# Substitutions in a minibinder against a DUF1572 family protein

Target, a DUF1572 family protein from Thermaceae: MSELSVGELFLQASINELERYKTLCEGALAQVSEKDWFYVPAPESNSLAILVKHVAGNLRSRWSDFLSTDGEKPHRNRDTEFELTQADTVESLRQHWDESWEITLGTLRDLTAADLTRTITIRSQPVSVVDAAQRSLAHISYHAGQIVALAKQIRGSEFSNLSVPKGKSEEFLASMQQGYAKPK

Starting minibinder, 69 residues: GYYLLDLEEVDDIFEEYDVEASPYYRGGRFFLRFAAFDEEDDLVEVFYLDLDTGISVLDSDDLEEYLRR

The two are predicted to dock like this:
Amino acid sequence: MSELSVGELFLQASINELERYKTLCEGALAQVSEKDWFYVPAPESNSLAILVKHVAGNLRSRWSDFLSTDGEKPHRNRDTEFELTQADTVESLRQHWDESWEITLGTLRDLTAADLTRTITIRSQPVSVVDAAQRSLAHISYHAGQIVALAKQIRGSEFSNLSVPKGKSEEFLASMQQGYAKPK
Amino acid sequence: GYYLLDLEEVDDIFEEYDVEASPYYRGGRFFLRFAAFDEEDDLVEVFYLDLDTGISVLDSDDLEEYLRR
Repeated sequence: MSELSVGELFLQASINELERYKTLCEGALAQVSEKDWFYVPAPESNSLAILVKHVAGNLRSRWSDFLSTDGEKPHRNRDTEFELTQADTVESLRQHWDESWEITLGTLRDLTAADLTRTITIRSQPVSVVDAAQRSLAHISYHAGQIVALAKQIRGSEFSNLSVPKGKSEEFLASMQQGYAKPK
Repeated sequence: GYYLLDLEEVDDIFEEYDVEASPYYRGGRFFLRFAAFDEEDDLVEVFYLDLDTGISVLDSDDLEEYLRR
């Protein structure tokens, strides 16, 4: 039986964790109406639509042409991700979300263990492939938490806990810890 | 009072630093703990996301005050 390298294990763990966050977000979004995507608890605060827009924009920027272009694409306007326009409908945001995740997971599935030690740039700053992946996972974990919490706020007591099983803290914690630890 | 981070403020931390997320259990509640490191690997920022409320709390002193509510 072939042994999996540490790099192959890192890639598999990263894909699995990203898929779990995607599933958590989508499970939360499925429990609210399309009108709820635009609910704002206070002026200029976060709506689900803004969170979806920002996550999708970030993922697309980081993971498109991942090994060959900067992680901050020149055509991305990050500041516009914190505002909604008339072009931002549930349909357009869901399409942007779906496309950005396809790019992200497809890129990770195409990476090899040998790619992990390569250096890329984000805003012209050198970043290893490992560190870029870890940074992206941390970023998504934060926004997934926001999406779930806001969906729970909107749905109230009818909100169904998502695919984290009984004993959920242990499984969720283990998922969060894999592949991210650095010496402190 | 404790300091609450908004979306853009948190995202600026992710844009500037290497950030590690870890689970964190405190006061009977689950958080994500985010530790931000500069290019010399020195810890420069810690913040917490309460997974039940979606509230983000800066540093551990504010977390203790937050938990009393």

All structures and binding effects here are predictions from modelled interfaces, not measurements.

Design 1. Status of D11→E + L51→K: predicted affinity diminished versus the starting design. Binder D11, in the first helix, hydrogen-bonds to target H54 and H139, forms a salt bridge with R78 and rests against F82. Binder L51, in a loop, only grazes target G145 and A149. Glutamate keeps the charge at position 11 with a longer reach, while lysine adds a charge at the edge of the interface. The variant cannot be placed reliably on the target, so neither substitution can be singled out. The starting sequence remains the working design.

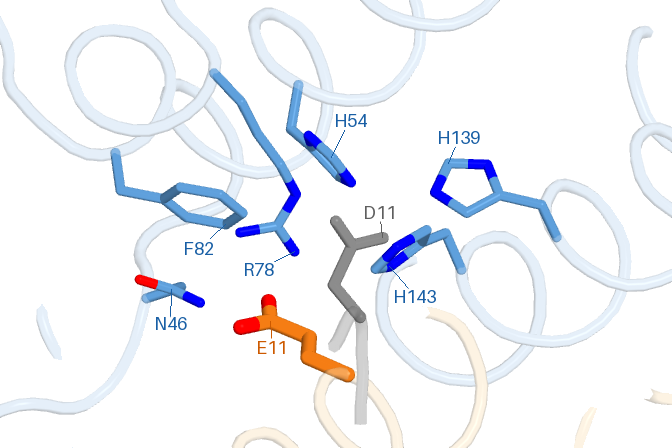
D11→E beside target H54, R78, F82 and H139, with the old side chain in gray, the new one in orange and target residues in blue. Each close-up shows one of several predicted models, with close polar atoms joined by dashes; the description keeps to bonds found in a majority of the models.

Design 2. With E20→I + A21→L, the binder is predicted to hold the target less firmly. Both positions lie in the binder's second strand, where E20 has no stable partner and A21 sits against target A138. The substitutions remove a charge and add hydrophobic bulk. No dependable model of the complex emerges, leaving the loss unexplained, and both are dropped.

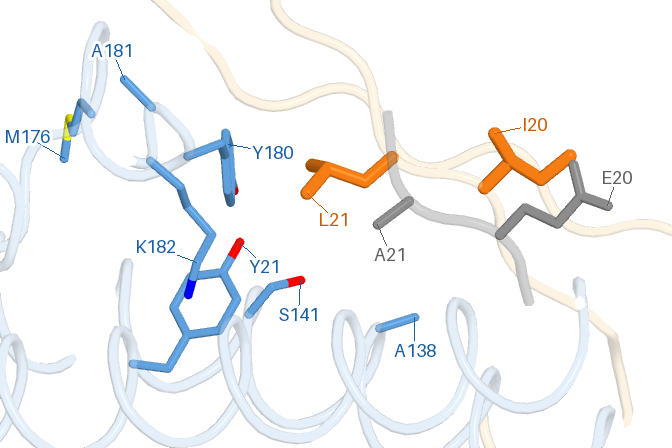
E20→I + A21→L, with target residues including Y21, A138, S141 and M176.

Design 3. The E20→R change greatly helps predicted binding. Where glutamate made no lasting contact, binder R20 forms a salt bridge with target D131 and lies along Q134. Elsewhere, hydrogen bonds involving backbone atoms appear between binder E8 and target R78, and from binder F14 and E15 to target R135, while binder D18 loses its salt bridge with R135. This substitution is made alone, so the gain belongs to it. The likely reason is that a long, positive side chain complements D131, which otherwise faces an acidic stretch of the binder. The working design now carries R20.

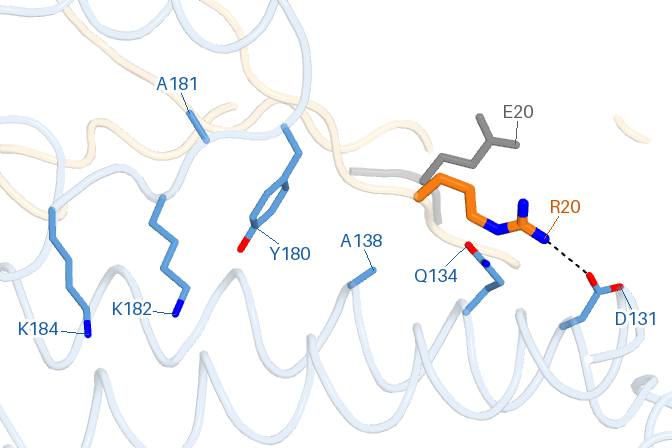
E20→R near target D131, Q134 and A138.

Design 4. For the L7→Y variant, binding to the target probably persists about unchanged. Binder L7, in the first helix, nestles among target N46, L51, H54, F82 and H143. Tyrosine keeps the N46 contact and trades the others for Q146. The even result suggests that leucine's particular fit is replaceable in this largely polar neighbourhood. The working design keeps L7.

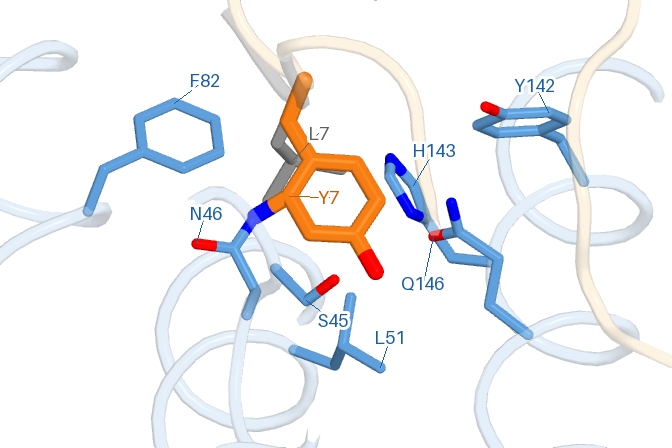
L7→Y among target N46, L51, F82, H143 and Q146.

Design 5. Predicted affinity for the F34→L + L49→F variant goes down sharply. Binder F34 in the third strand and L49 in the fourth both press against target Y142, with L49 also meeting G145. The replacements keep these partners, and F49 reaches Q146 as well. Binder D52 gains a salt bridge with target K166, but binder F14 and E15 lose their backbone hydrogen bonds with R135. The local contacts do not explain so large a drop. Moving the aromatic ring may spoil the fit around Y142 and disturb the nearby helix. Neither substitution is kept.

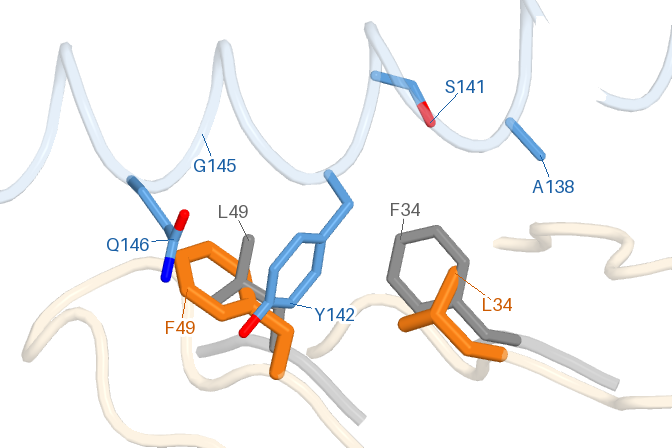
F34→L + L49→F around target Y142, G145 and Q146.

Design 6. With D11→T + A21→Y applied, binding to the target is presumably maintained at about the same level. Binder T11 still touches target H54, R78 and F82, but lacks aspartate's salt bridge and its hydrogen bonds to the histidines. Binder Y21 keeps alanine's contact with target A138, spreads onto L137 and S141, and hydrogen-bonds to the target's own Y21. Binder E8, F14 and E15 lose polar links to target R78, R135 and R62, respectively. Gains at position 21 may offset losses at 11, and there is evidently room for a large side chain at 21. The working design is unchanged.

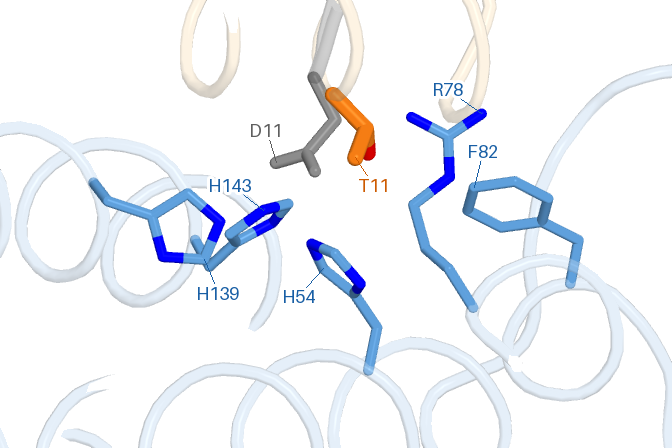
D11→T beside target H54, R78, F82, H139 and H143.

Design 7. Status of V19→L + E39→S: predicted affinity greatly diminished versus the working design. Binder V19, in the second strand, brushes target Q134, R135 and A138, while E39 sits in a loop with no regular target partner. The variant has no trustworthy bound pose, and such slight contacts do not account for that. Valine's branching suits a strand, so leucine might support the neighbouring R20 less well, but the loop substitution could also contribute. Both are discarded.

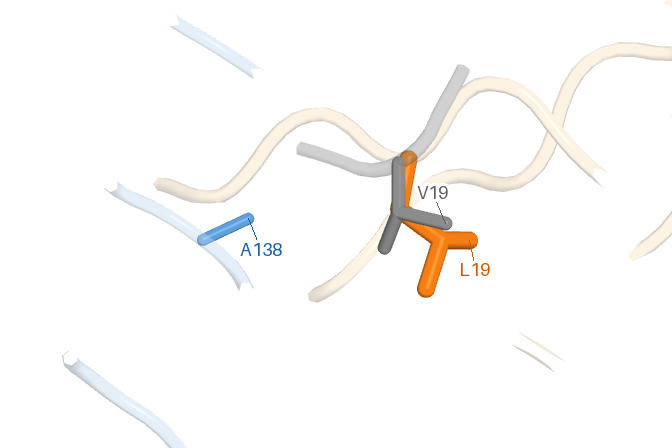
V19→L next to target A138.

Design 8. With V10→I + V19→G, the binder is expected to hold the target much less firmly. Binder V10, in the first helix, leans on target Y142, and isoleucine adds bulk there. Glycine removes the side chain at 19 and makes the strand more flexible. Again the complex cannot be modelled with confidence. Two sharp losses now involve replacing V19, which hints at a structural role, although each includes another substitution. Both valines stay.

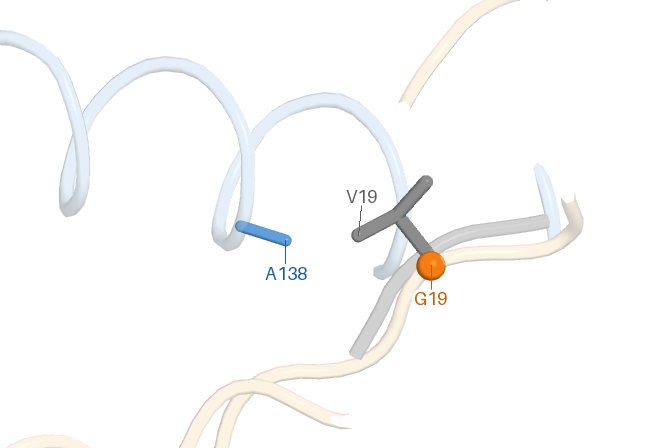
V19→G next to target A138.

Design 9. The L4→F + L49→A change badly hurts predicted binding. Binder L4, in the first strand, makes only glancing contact with target A42 and S45, whereas L49 covers Y142 and G145. No reliable placement is found for the variant. Alanine could leave a gap beside Y142, which with design 5 would suggest that leucine is a good size here, but the larger residue at position 4 cannot be ruled out. Neither substitution is carried forward.

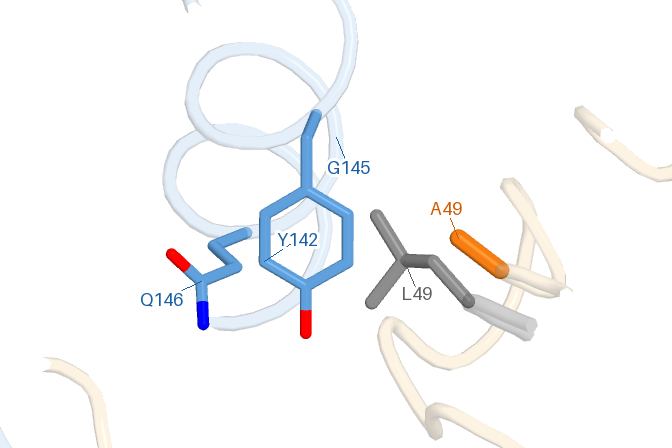
L49→A facing target Y142, G145 and Q146.

Design 10. For the R20→E + F34→Y variant, binding to the target probably deteriorates severely. Binder R20 pairs with target D131 and touches Q134, and F34 rests on Y142. Glutamate restores the starting charge at 20, and tyrosine brings a hydroxyl into a hydrophobic contact. The modelled pose is too uncertain to yield new contacts. Undoing design 3 could be enough to explain the loss, so little can be concluded about Y34. The working design keeps R20 and F34.

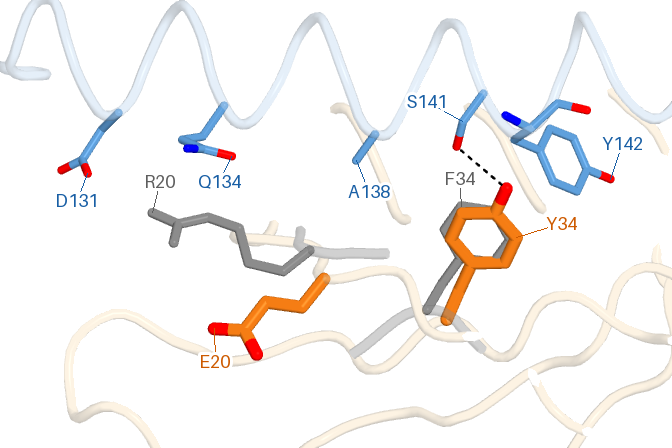
R20→E + F34→Y, with target D131, Q134, A138, S141 and Y142.

Design 11. Predicted affinity for the L7→D + D11→E variant goes up. Binder D7 gives up leucine's contacts with target L51, H54, F82 and H143, and instead hydrogen-bonds to N46, including its backbone, and to Q146. Binder E11 keeps the hydrogen bonds to target H54 and H139, adds one to H143 and still touches F82, but loses the R78 salt bridge. Binder E8 moves away from target R78, F82 and the like-charged D79. Binder D6 comes near the like-charged target E44, and binder F30 meets A174. The carboxylates appear well matched to the target's amides and histidines, though this comparison cannot divide the credit. E11 was also present in design 1, so that loss may reflect K51 or the different background. D7 and E11 both enter the working design.

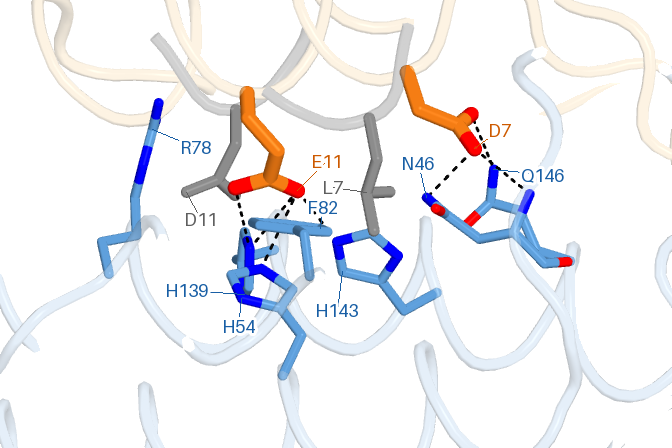
L7→D + D11→E among target N46, H54, H139, H143 and Q146.

Design 12. With R20→E + E40→Y applied, binding to the target is presumably much reduced. Binder E20 holds neither of arginine's partners, target D131 and Q134, and loop position 40 stays without a lasting contact as either glutamate or tyrosine. Binder D18 regains its salt bridge with target R135 and binder D6 leaves E44, but binder D7 loses its packing and backbone hydrogen bond with target N46. Taken with designs 3 and 10, this points to the missing arginine as the probable cause. Both substitutions are dropped.

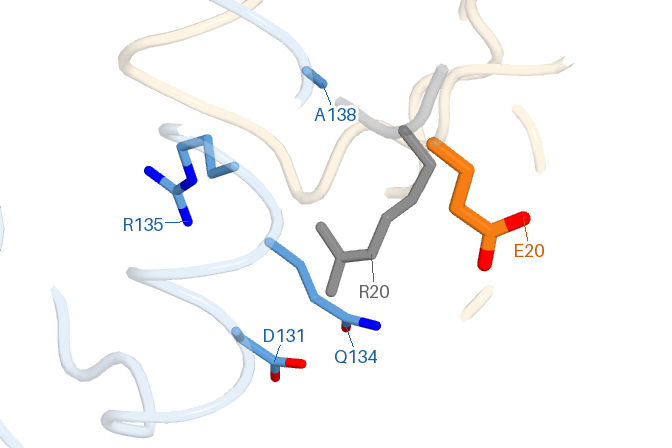
R20→E near target D131, Q134, R135 and A138.

Design 13. Status of E15→Y + F30→P: predicted affinity improved over the working design. Binder E15, in the first helix, forms salt bridges with target R78 and R123 and a backbone hydrogen bond with R135, but sits close to the like-charged E72. Y15 gives these up, lying against R78 and R123 and making a backbone hydrogen bond with R123. In the third strand, binder F30 touches target A174 and Q177, whereas P30 has no persistent contact. The binder shifts on the target, and its E11 gains a salt bridge and a backbone hydrogen bond with R78 while losing the hydrogen bond to H139. An aromatic ring plausibly suits the flat arginine groups while avoiding repulsion from E72, but proline may also contribute through the shift. The working design takes both Y15 and P30.

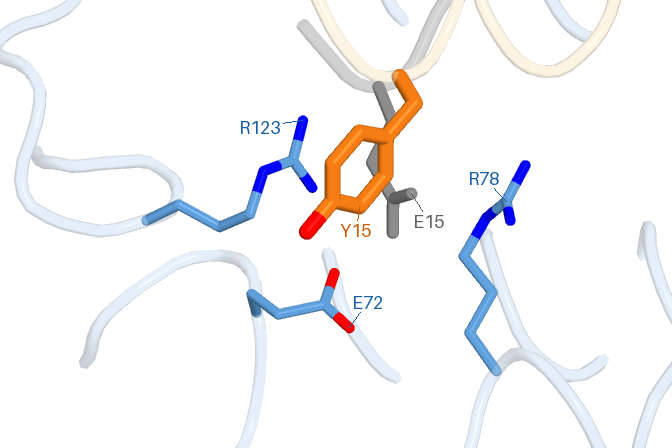
E15→Y beside target E72, R78 and R123.

Design 14. With F14→E + R20→Y, the binder is predicted to hold the target far less firmly. Binder F14, in the first helix, fits against target A138, H139 and Y142. Binder R20 makes its salt bridge with target D131 and now also hydrogen-bonds to Q134. The variant yields no credible pose. Putting a charge in place of the ring at 14 and removing the charge at 20 could each be costly, and their effects cannot be separated. Neither is kept.

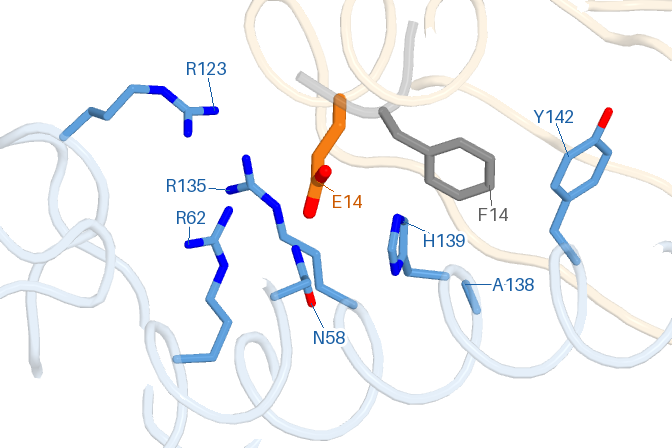
F14→E, with the variant laid onto the earlier design's pose, near target R135, A138, H139 and Y142.

Design 15. The L51→I + T53→Q change is roughly neutral for predicted binding. Both binder residues lie in a loop that skims target A149. Their replacements do the same, and I51 loses leucine's faint contact with G145. This edge of the interface seems to tolerate modest, uncharged substitutions. The working design retains L51 and T53.

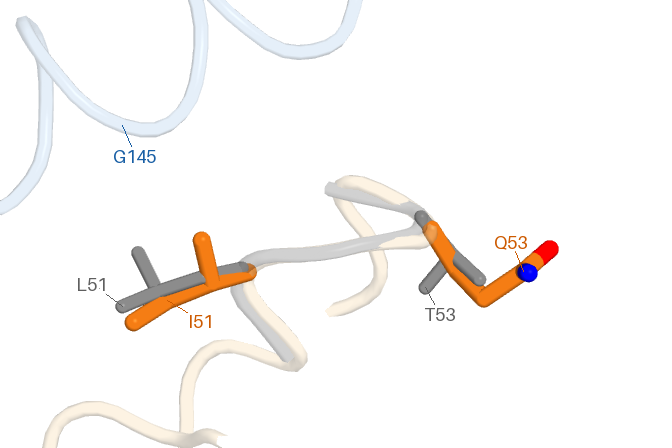
L51→I + T53→Q near target G145.

Design 16. For the S56→D variant, binding to the target probably deteriorates markedly. Binder S56, in the fifth strand, hydrogen-bonds to target Y142. Aspartate keeps that bond and also presses against the residue. Binder L4 and L5 pick up contacts with target S45, N46 and Q146, but binder D7 loses its packing and backbone hydrogen bond with N46, along with its bond to Q146. A charge beside the hydrophobic cluster around Y142 may be costly to bury, and it may also displace D7. Keeping the local hydrogen bond is apparently not enough, and S56 stays.

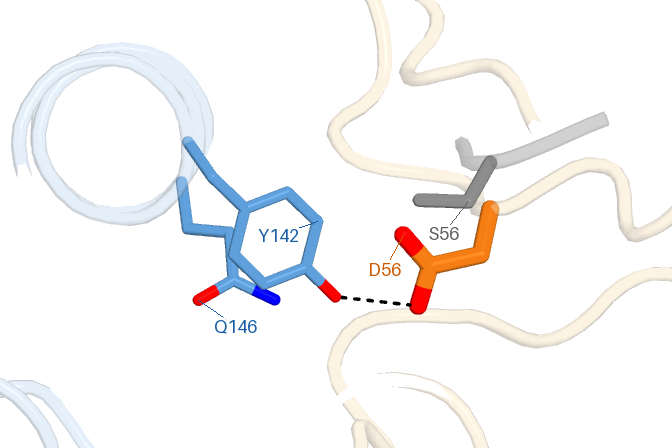
S56→D beside target Y142 and Q146.

Design 17. Predicted affinity for the D7→L variant goes down steeply. Binder L7 touches target N46 and F82, but its side chain cannot make aspartate's hydrogen bonds to N46 and Q146. A new backbone hydrogen bond between binder Y15 and target R135 does not compensate. This reversion isolates position 7, showing that aspartate matters in the present background and suggesting that it contributed to the gain in design 11. The working design keeps D7.

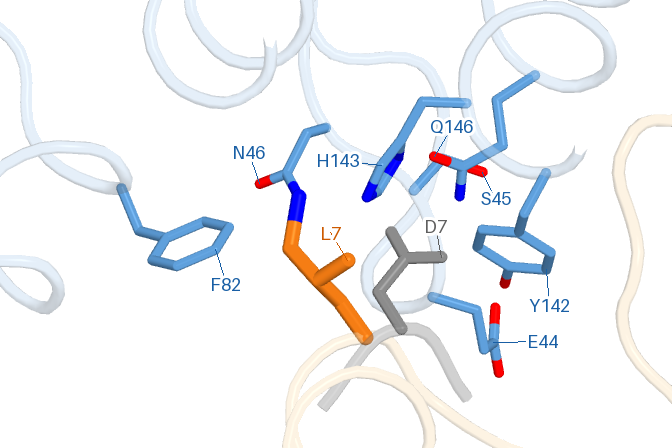
D7→L among target N46, F82, H143 and Q146.

The best overall is design 13, which carries L7→D + D11→E + E15→Y + E20→R + F30→P. Its interface is modelled with confidence, and its predicted binding is far stronger than that of the starting design.

Final sequence: GYYLLDDEEVEDIFYEYDVRASPYYRGGRPFLRFAAFDEEDDLVEVFYLDLDTGISVLDSDDLEEYLRR

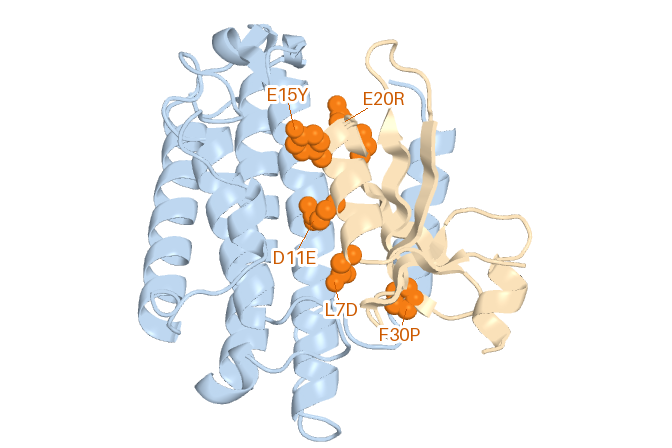
The whole final complex, with the target in pale blue, the binder in pale orange and the side chains that differ from the start as orange spheres.

The predictions favor a binder that surrounds target Y142 with hydrophobic side chains and flanks that patch with well-matched polar contacts. The clearest preferences, each isolated by a single substitution, are arginine at binder position 20 for target D131 and Q134, aspartate at 7 for target N46 and Q146, and a small, neutral serine over aspartate at 56 for the hydrogen bond to Y142. Glutamate at 11, facing target H54, H143 and R78, and tyrosine at 15, against R78 and R123, are favored as members of pairs, with P30 accompanying Y15.

Binder V10, F14, F34, F47 and L49 form the patch around Y142, while V19 and A21 meet target A138 and L32 meets S141. The predictions favor preserving the sizes and shapes at 10, 14, 19, 34 and 49, although that evidence comes from paired substitutions, and F47 and L32 are untested. Positions 21, 51 and 53 appear to allow some variation. The choices to avoid are an acid at 20 or 56, a return to leucine at 7 and, less certainly, a charge at 14 or 51.